Designing a nanobody against an acyl carrier protein

How do you grip a surface that is both greasy and charged? This site, on an acyl carrier protein from an unclassified member of the Acidobacteriota, mixed exposed leucines and a valine with acidic and basic side chains on a largely helical face. A binder had to cover the hydrophobic parts without burying charges unpaired.

Target sequence: MNADEIRTAIRKSVNRITGVAADDIRDTSSYRDDLGLDSLSMLELTVDIEYAFKIKVPEERLATIKTVNDTIQLVQEFLPAQA

Starting nanobody: QVQLVETGGGLVQPGGSLKLSCAASGSISSMSRVGWYRQAPGKQRELVATMLRGGRTYSEDSVKGRFTISRDNAKNTVYLQMNSLKPEDTAVYYCNAVLLDYGRVDYWGQGTQVTVSS

Here is the predicted structure of the unmutated complex.
């Protein structure tokens, strides 16, 4: 699964949660400061991503997710290696 | 359509406990999240605790460690165990279920009154 597929899924989830157009969501966008997600919305995003990619993110890693890029890197870390 | 019915509210002294139940007419396990909101007089309705698909839970800071959300999928019932109750917990408590698969759909119960007073 490449970064573009992950980015697309994140953008879709953020658009559904916030209404921000997917094209306005950049890898450097801060969820809290730029996109306005609160704590519950961050958890909803996490659950969307876990469902989409069949991964489970440890609770302690959730605080490390500040930007879209952080999320892309996290998902890549937890995805199975490409065969 | 899903109907939600809350029970278990009442009058309790500070420090006491109550367990709220929310019986659903449809499958709770298919919902994106299920949980509890509350509304005190003159305040906006606020989230208390919710359980998301996959079992993750979220609770407001003011109730963490005191309130526990759980569910029984066989009974289509969501519970809120409320311990160490304070007068600030006085509110109408609403059961809520959210389906996000095709846009957001919220289901709400009618509410049950919880009053914490000497």
């Amino acid at each position: 699964m490449n970064a573009d597929e992950i980015r697309t899924a994140i953008r879709k989830s953020v658009n559904r949660i916030t209404g921000v157009a997917a094209d306005d969501i950049r890898d450097t966008s801060s969820y809290r400061d730029d996109l306005g997600l609160d704590s519950l919305s961050m958890l909803e995003l996490t659950v969307d991503i876990e469902y989409a990619f069949k991964i489970k993110v440890p609770e302690e890693r959730l605080a490390t997710i500040k930007t879209v890029n952080d999320t892309i890197q996290l998902v890549q870390e937890f995805l199975p290696a490409q065969a | 359509q899903v109907q939600l019915v809350e029970t278990g509210g009442g009058l309790v002294q500070p420090g006491g406990s109550l367990k709220l139940s929310c019986a659903a007419s449809g499958s709770i396990s298919s919902m994106s999240r299920v949980g509890w909101y509350r509304q005190a007089p003159g305040k906006q309705r606020e989230l208390v605790a919710t359980m998301l698909r996959g079992g993750r839970t979220y609770s407001e800071d003011s109730v963490k460690g005191r309130f526990t959300i759980s569910r029984d999928n066989a009974k289509n019932t969501v519970y809120l165990q409320m311990n160490s109750l304070k007068p600030e917990d006085t509110a109408v408590y609403y059961c809520n279920a959210v389906l996000l698969d095709y846009g957001r759909v919220d289901y709400w119960g009618q509410g049950t009154q919880v009053t914490v007073s000497s």

Nothing was measured in a lab; all structures and effects on binding were computed predictions. Residues are numbered sequentially along each chain, without an antibody numbering scheme.

The starting nanobody was the first reference, meaning the best design so far. Its CDR2 loop covered target L40, L43 and V47, while its R33 formed a salt bridge with target E44. Each mutant was built on the current reference, and its mutations were carried forward only if it ranked higher.

1. L to K at position 52 and T to N at position 57 made the modelled interaction much weaker. In CDR2, L52 had rested against target L43, E44 and V47, while T57 only grazed L43. The mutant had no reliable pose, perhaps because lysine brought a charge onto a largely hydrophobic patch.

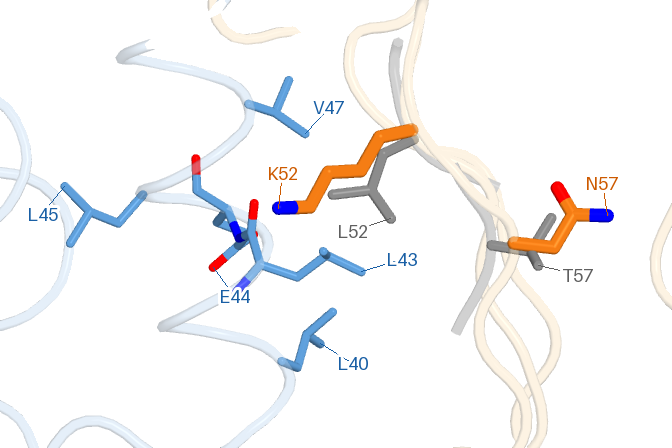
L to K at 52 and T to N at 57, overlaid on the earlier pose, with old side chains gray, new ones orange and target residues, including L43, E44 and V47, blue. These views use one predicted model apiece and draw its polar contacts as dashes; some don't hold up in repeat predictions, and the text doesn't count them.

2. L to I at position 52, R to P at position 53 and L to M at position 100 ranked far lower. R53 had brushed target V47, and L100, in CDR3, had leaned on target R16. No dependable pose emerged. Proline restricts the backbone and isoleucine branches close to it, so either might have distorted CDR2.

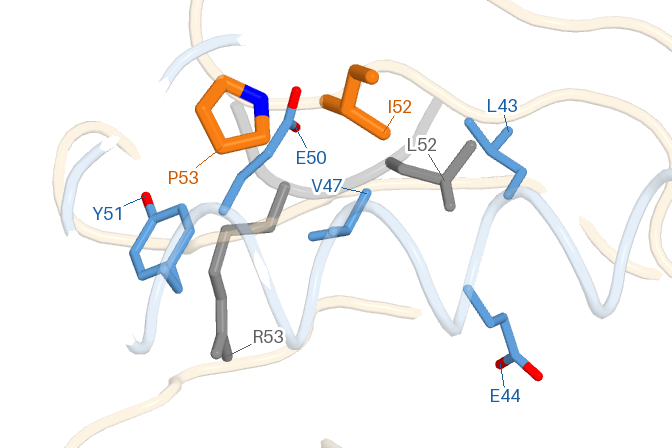
L to I at 52 and R to P at 53, with target L43, V47 and Y51.

3. R to Y at position 56 and Y to S at position 58 were predicted to impair binding severely. In CDR2, R56 had formed salt bridges with target E50 and E59 and a hydrogen bond to the target V57 backbone, while Y58 covered target S39 and L40. Giving up both the charge and the ring at 58 plausibly explained why the mutant could not be placed confidently.

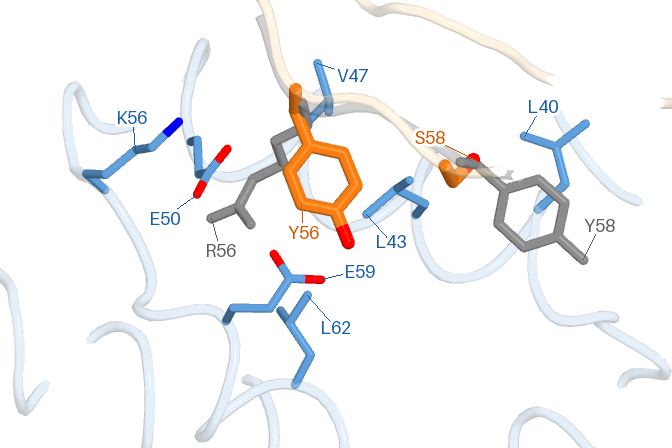
R to Y at 56 and Y to S at 58, overlaid near target L40, E50 and E59.

4. With R to S at position 53, V to F at position 98 and V to G at position 105, the ranking fell sharply. Neither CDR3 valine had steadily touched the target, and R53 hardly had, so contacts did not explain the loss of a clear pose.

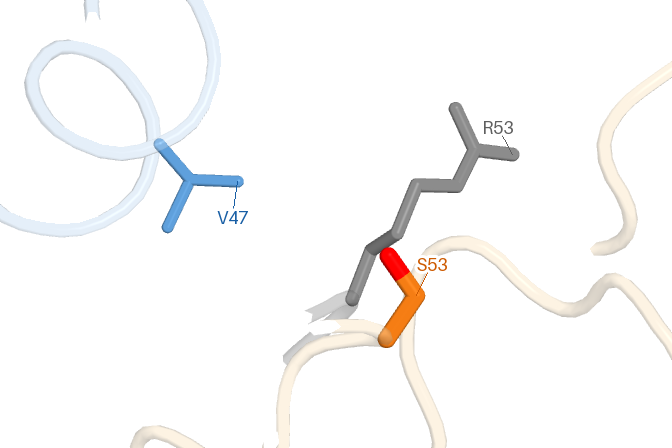
R to S at 53, overlaid near target V47.

5. R to M at position 53, R to H at position 56 and L to Q at position 100 were predicted to be very harmful. The pose was uncertain, but histidine, shorter than arginine and mostly neutral, would be unlikely to preserve the salt bridges to target E50 and E59.

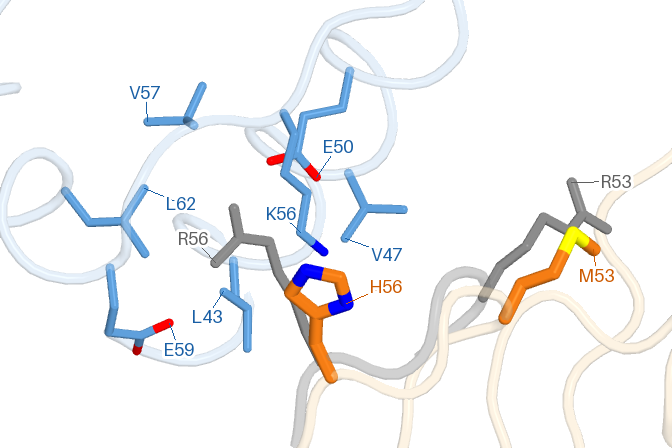
R to H at 56 and R to M at 53, overlaid near target V47, E50 and E59.

6. Combining R to W at position 53, T to E at position 57 and Y to F at position 58 greatly weakened the modelled interaction. No convincing pose remained. Trading a positive charge for a negative one may have suited this acidic region poorly, though Y58, beside target S39 and L40, also lost its hydroxyl.

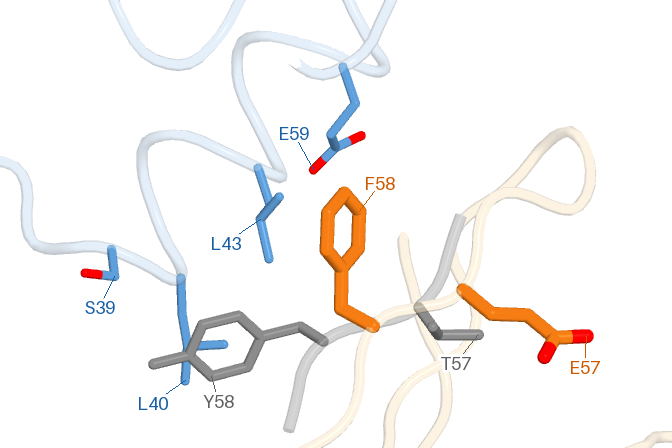
Y to F at 58 and T to E at 57, with target S39, L40 and L43.

7. R to Y at position 53, R to E at position 56 and L to W at position 100 ranked far below the reference. The complex was poorly defined, as might be expected if the new glutamate repelled the former partners of R56, target E50 and E59.

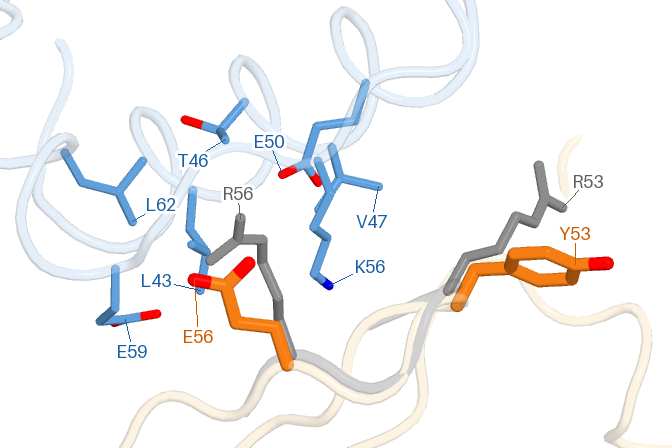
R to E at 56 and R to Y at 53, overlaid near target V47, E50 and E59.

8. G to D at position 54, L to I at position 100 and V to I at position 105 strongly impaired predicted binding. Of these residues, only L100 had held a steady contact, with target R16. The pose became unreliable, possibly because CDR2 needed the backbone freedom of G54.

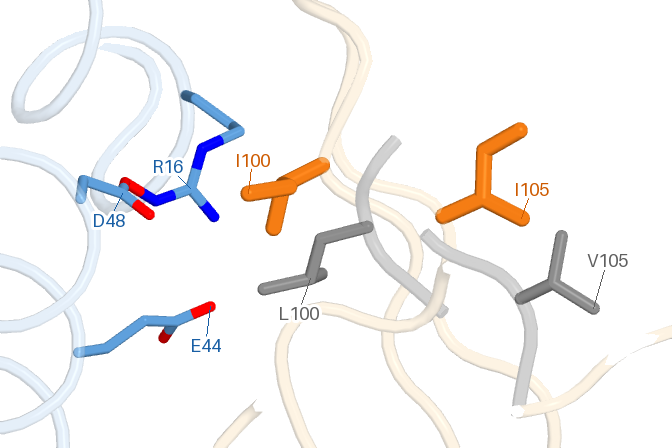
L to I at 100 and V to I at 105, with target R16, E44 and D48.

9. After G to S at position 54, L to Y at position 100 and G to S at position 103, the modelled interaction got much weaker. CDR2 and CDR3 each lost a flexible glycine, and a bulkier ring replaced the leucine beside target R16. Without a trustworthy pose, the cause stayed open.

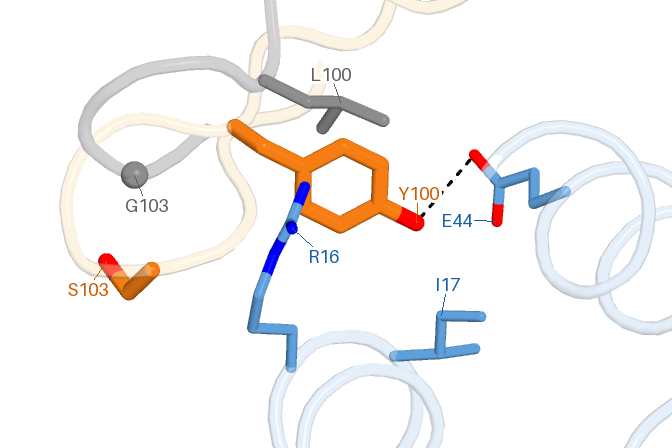
L to Y at 100 and G to S at 103, with target R16, I17 and E44.

10. G to T at position 54, L to Y at position 100 and G to D at position 103 ranked far lower too. Again there was no settled pose. Different substitutes for the glycines had fared alike, suggesting trouble with either glycine loss or the shared tyrosine.

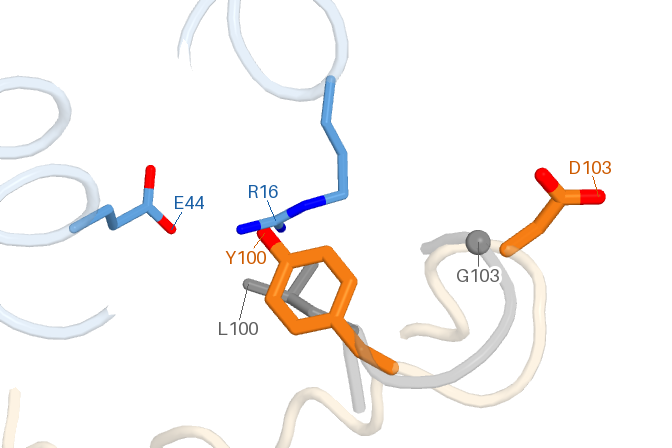
L to Y at 100 and G to D at 103, overlaid near target R16 and E44.

11. L to M at position 52 with R to S at position 53 was predicted to be highly harmful. Methionine kept position 52 hydrophobic, yet the pose became doubtful. Leucine's shape may have mattered against target L43 and V47, or R53 may have contributed more than its light contact implied.

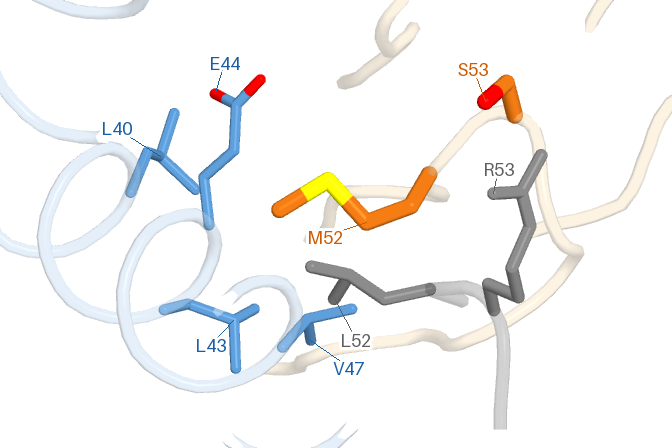
L to M at 52 and R to S at 53, with target L43, E44 and V47.

12. S to R at position 32 and G to A at position 103 made the modelled interaction much stronger, and this mutant became the reference. In CDR1, S32 had lacked a steady partner, whereas the long, positive R32 formed salt bridges with target E44 and D48. Position 103 made no lasting contact before or after, although the two mutations' effects were not separated.

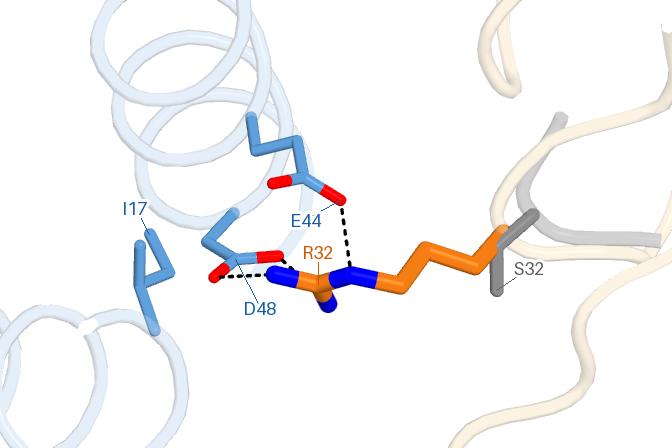
S to R at 32, with target I17, E44 and D48.

13. R to W at position 104 and D to N at position 106 were predicted to be roughly neutral and were not kept. In CDR3, W104 lay against target R16, where R104 had made no steady contact, and position 106 stayed unengaged. The added contact brought no clear net gain.

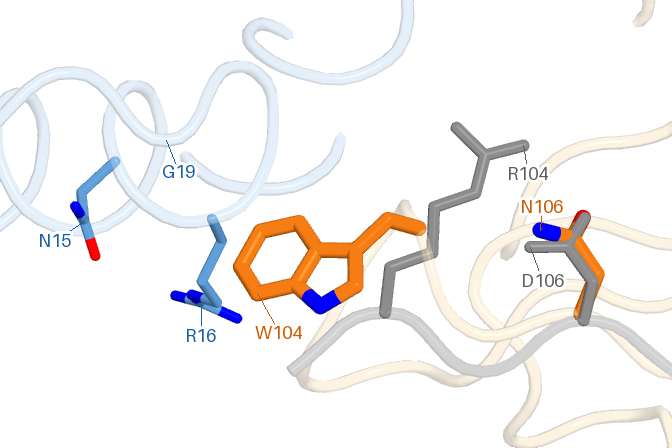
R to W at 104 and D to N at 106, with the old binder overlaid, near target N15 and R16.

14. R to S at position 32, L to G at position 100 and A to G at position 103 lowered the ranking steeply. The salt bridges from position 32 to target E44 and D48 vanished, and G100 scarcely reached target R16. Both losses probably mattered, and the extra glycines may have loosened CDR3.

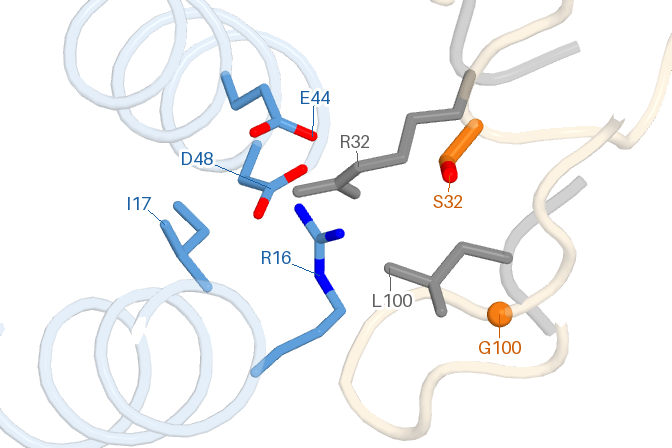
R to S at 32 and L to G at 100, with target R16, E44 and D48.

15. T to I at position 50, T to E at position 57 and L to M at position 100 were predicted to impair binding greatly. In CDR2, I50 pressed on target L40, which threonine had only skimmed, but M100 lost target R16, and packing on target L43 shifted from binder Y58 to R56. E57 remained peripheral, though its charge may have been unwelcome near the target's acids.

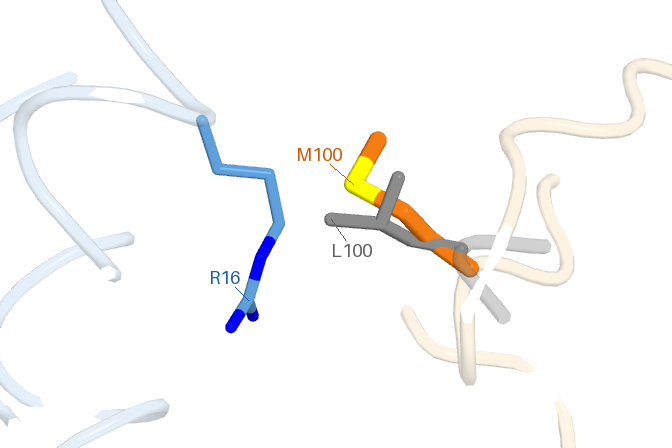
L to M at 100, with target R16.

16. G to S at position 54, R to H at position 56 and Y to F at position 58 gave a far weaker modelled interaction. The G54 backbone had hydrogen-bonded to target Y51, and R56 had paired with target E50 and E59. Even with R32 present, no reliable pose survived, consistent with a continuing need for R56.

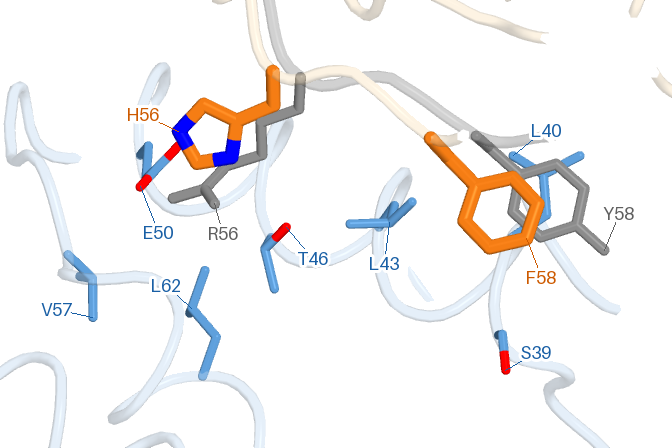
R to H at 56 and Y to F at 58, with target L40, E50 and V57.

17. R to W at position 104, V to T at position 105 and D to N at position 106 were predicted to improve binding greatly, giving a new reference. Unlike R104, W104 nestled against target R16, I17 and E44. Elsewhere, R32 gained a hydrogen bond to the target E44 backbone, the G54 backbone bonded to target K56, and R56 reached target L62, while Y58 left target L43. Only T105 distinguished this design from mutant 13, so it made the difference in this setting. Having no steady target contact, it presumably acted through the shape of CDR3.

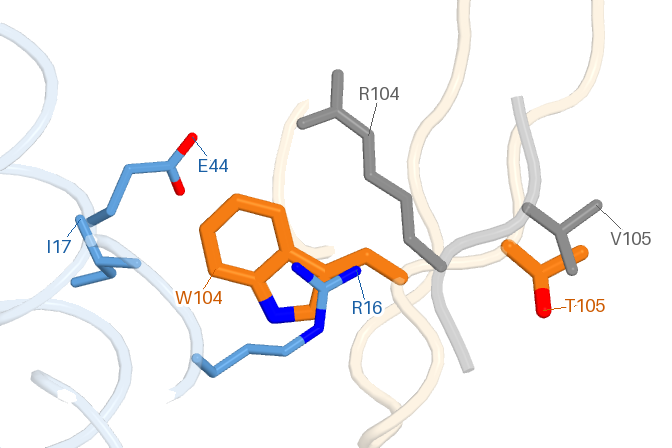
R to W at 104 and V to T at 105, with target R16, I17 and E44.

18. G to S at position 54, L to Y at position 100 and W to R at position 104 ranked lower. Position 54 exchanged its hydrogen bond to target K56 for contact with V47. Position 100 traded packing on target Y51 for a hydrogen bond to D48, and R104 offered a salt bridge to target E44 in place of tryptophan's broad contact. Binder Y102 and A103 also lost their holds on target K12 and R16, respectively. The new polar links apparently could not repay these losses.

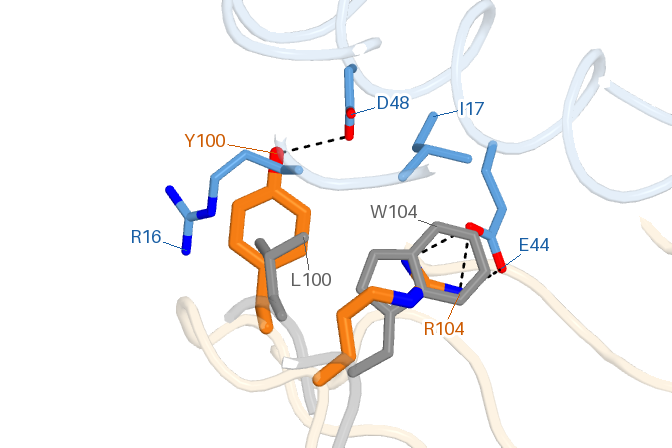
W to R at 104 and L to Y at 100, with the old binder overlaid, near target R16, E44 and D48.

19. R to V at position 56, T to D at position 57 and Y to F at position 58 were predicted to be very harmful. R56 had engaged target E50, V57, E59 and L62, a span that a short, uncharged valine could hardly cover. That loss, perhaps compounded by the added acid, may explain why the pose was unresolved.

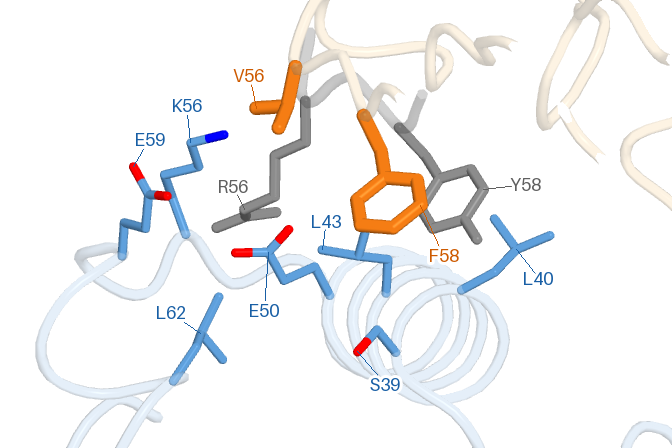
R to V at 56 and Y to F at 58, with target L40, E50 and E59.

The best design overall was mutant 17, which ranked far above the start and had a confidently predicted interface. It carried five new residues: R32, A103, W104, T105 and N106.

Final sequence: QVQLVETGGGLVQPGGSLKLSCAASGSISSMRRVGWYRQAPGKQRELVATMLRGGRTYSEDSVKGRFTISRDNAKNTVYLQMNSLKPEDTAVYYCNAVLLDYAWTNYWGQGTQVTVSS

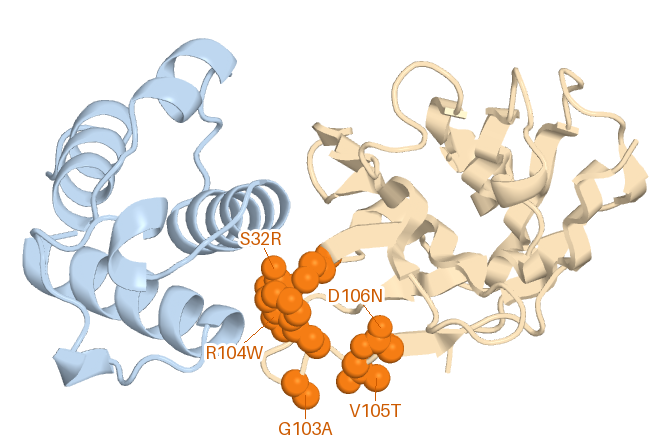
The final complex, with the target pale blue, the binder pale orange and side chains that differ from the start as orange spheres.

For this target, the predictions favored long, positive side chains facing the acids: binder R32 at target E44 and D48, R33 at target E44, and R56 at target E50 and E59. Between them, they favored hydrophobic cover, with L52 on target L43 and V47, Y58 on target L40, and L100 and R53 on target Y51. Around target R16, the preferred design used the aromatic Y102 and W104 plus backbone hydrogen bonds, with indirect help from T105.

The predictions argued against replacing L52, R53, G54, R56, Y58 or L100, and against adding acids to CDR2. Those mutations always came with others, so each is a caution rather than an isolated rule.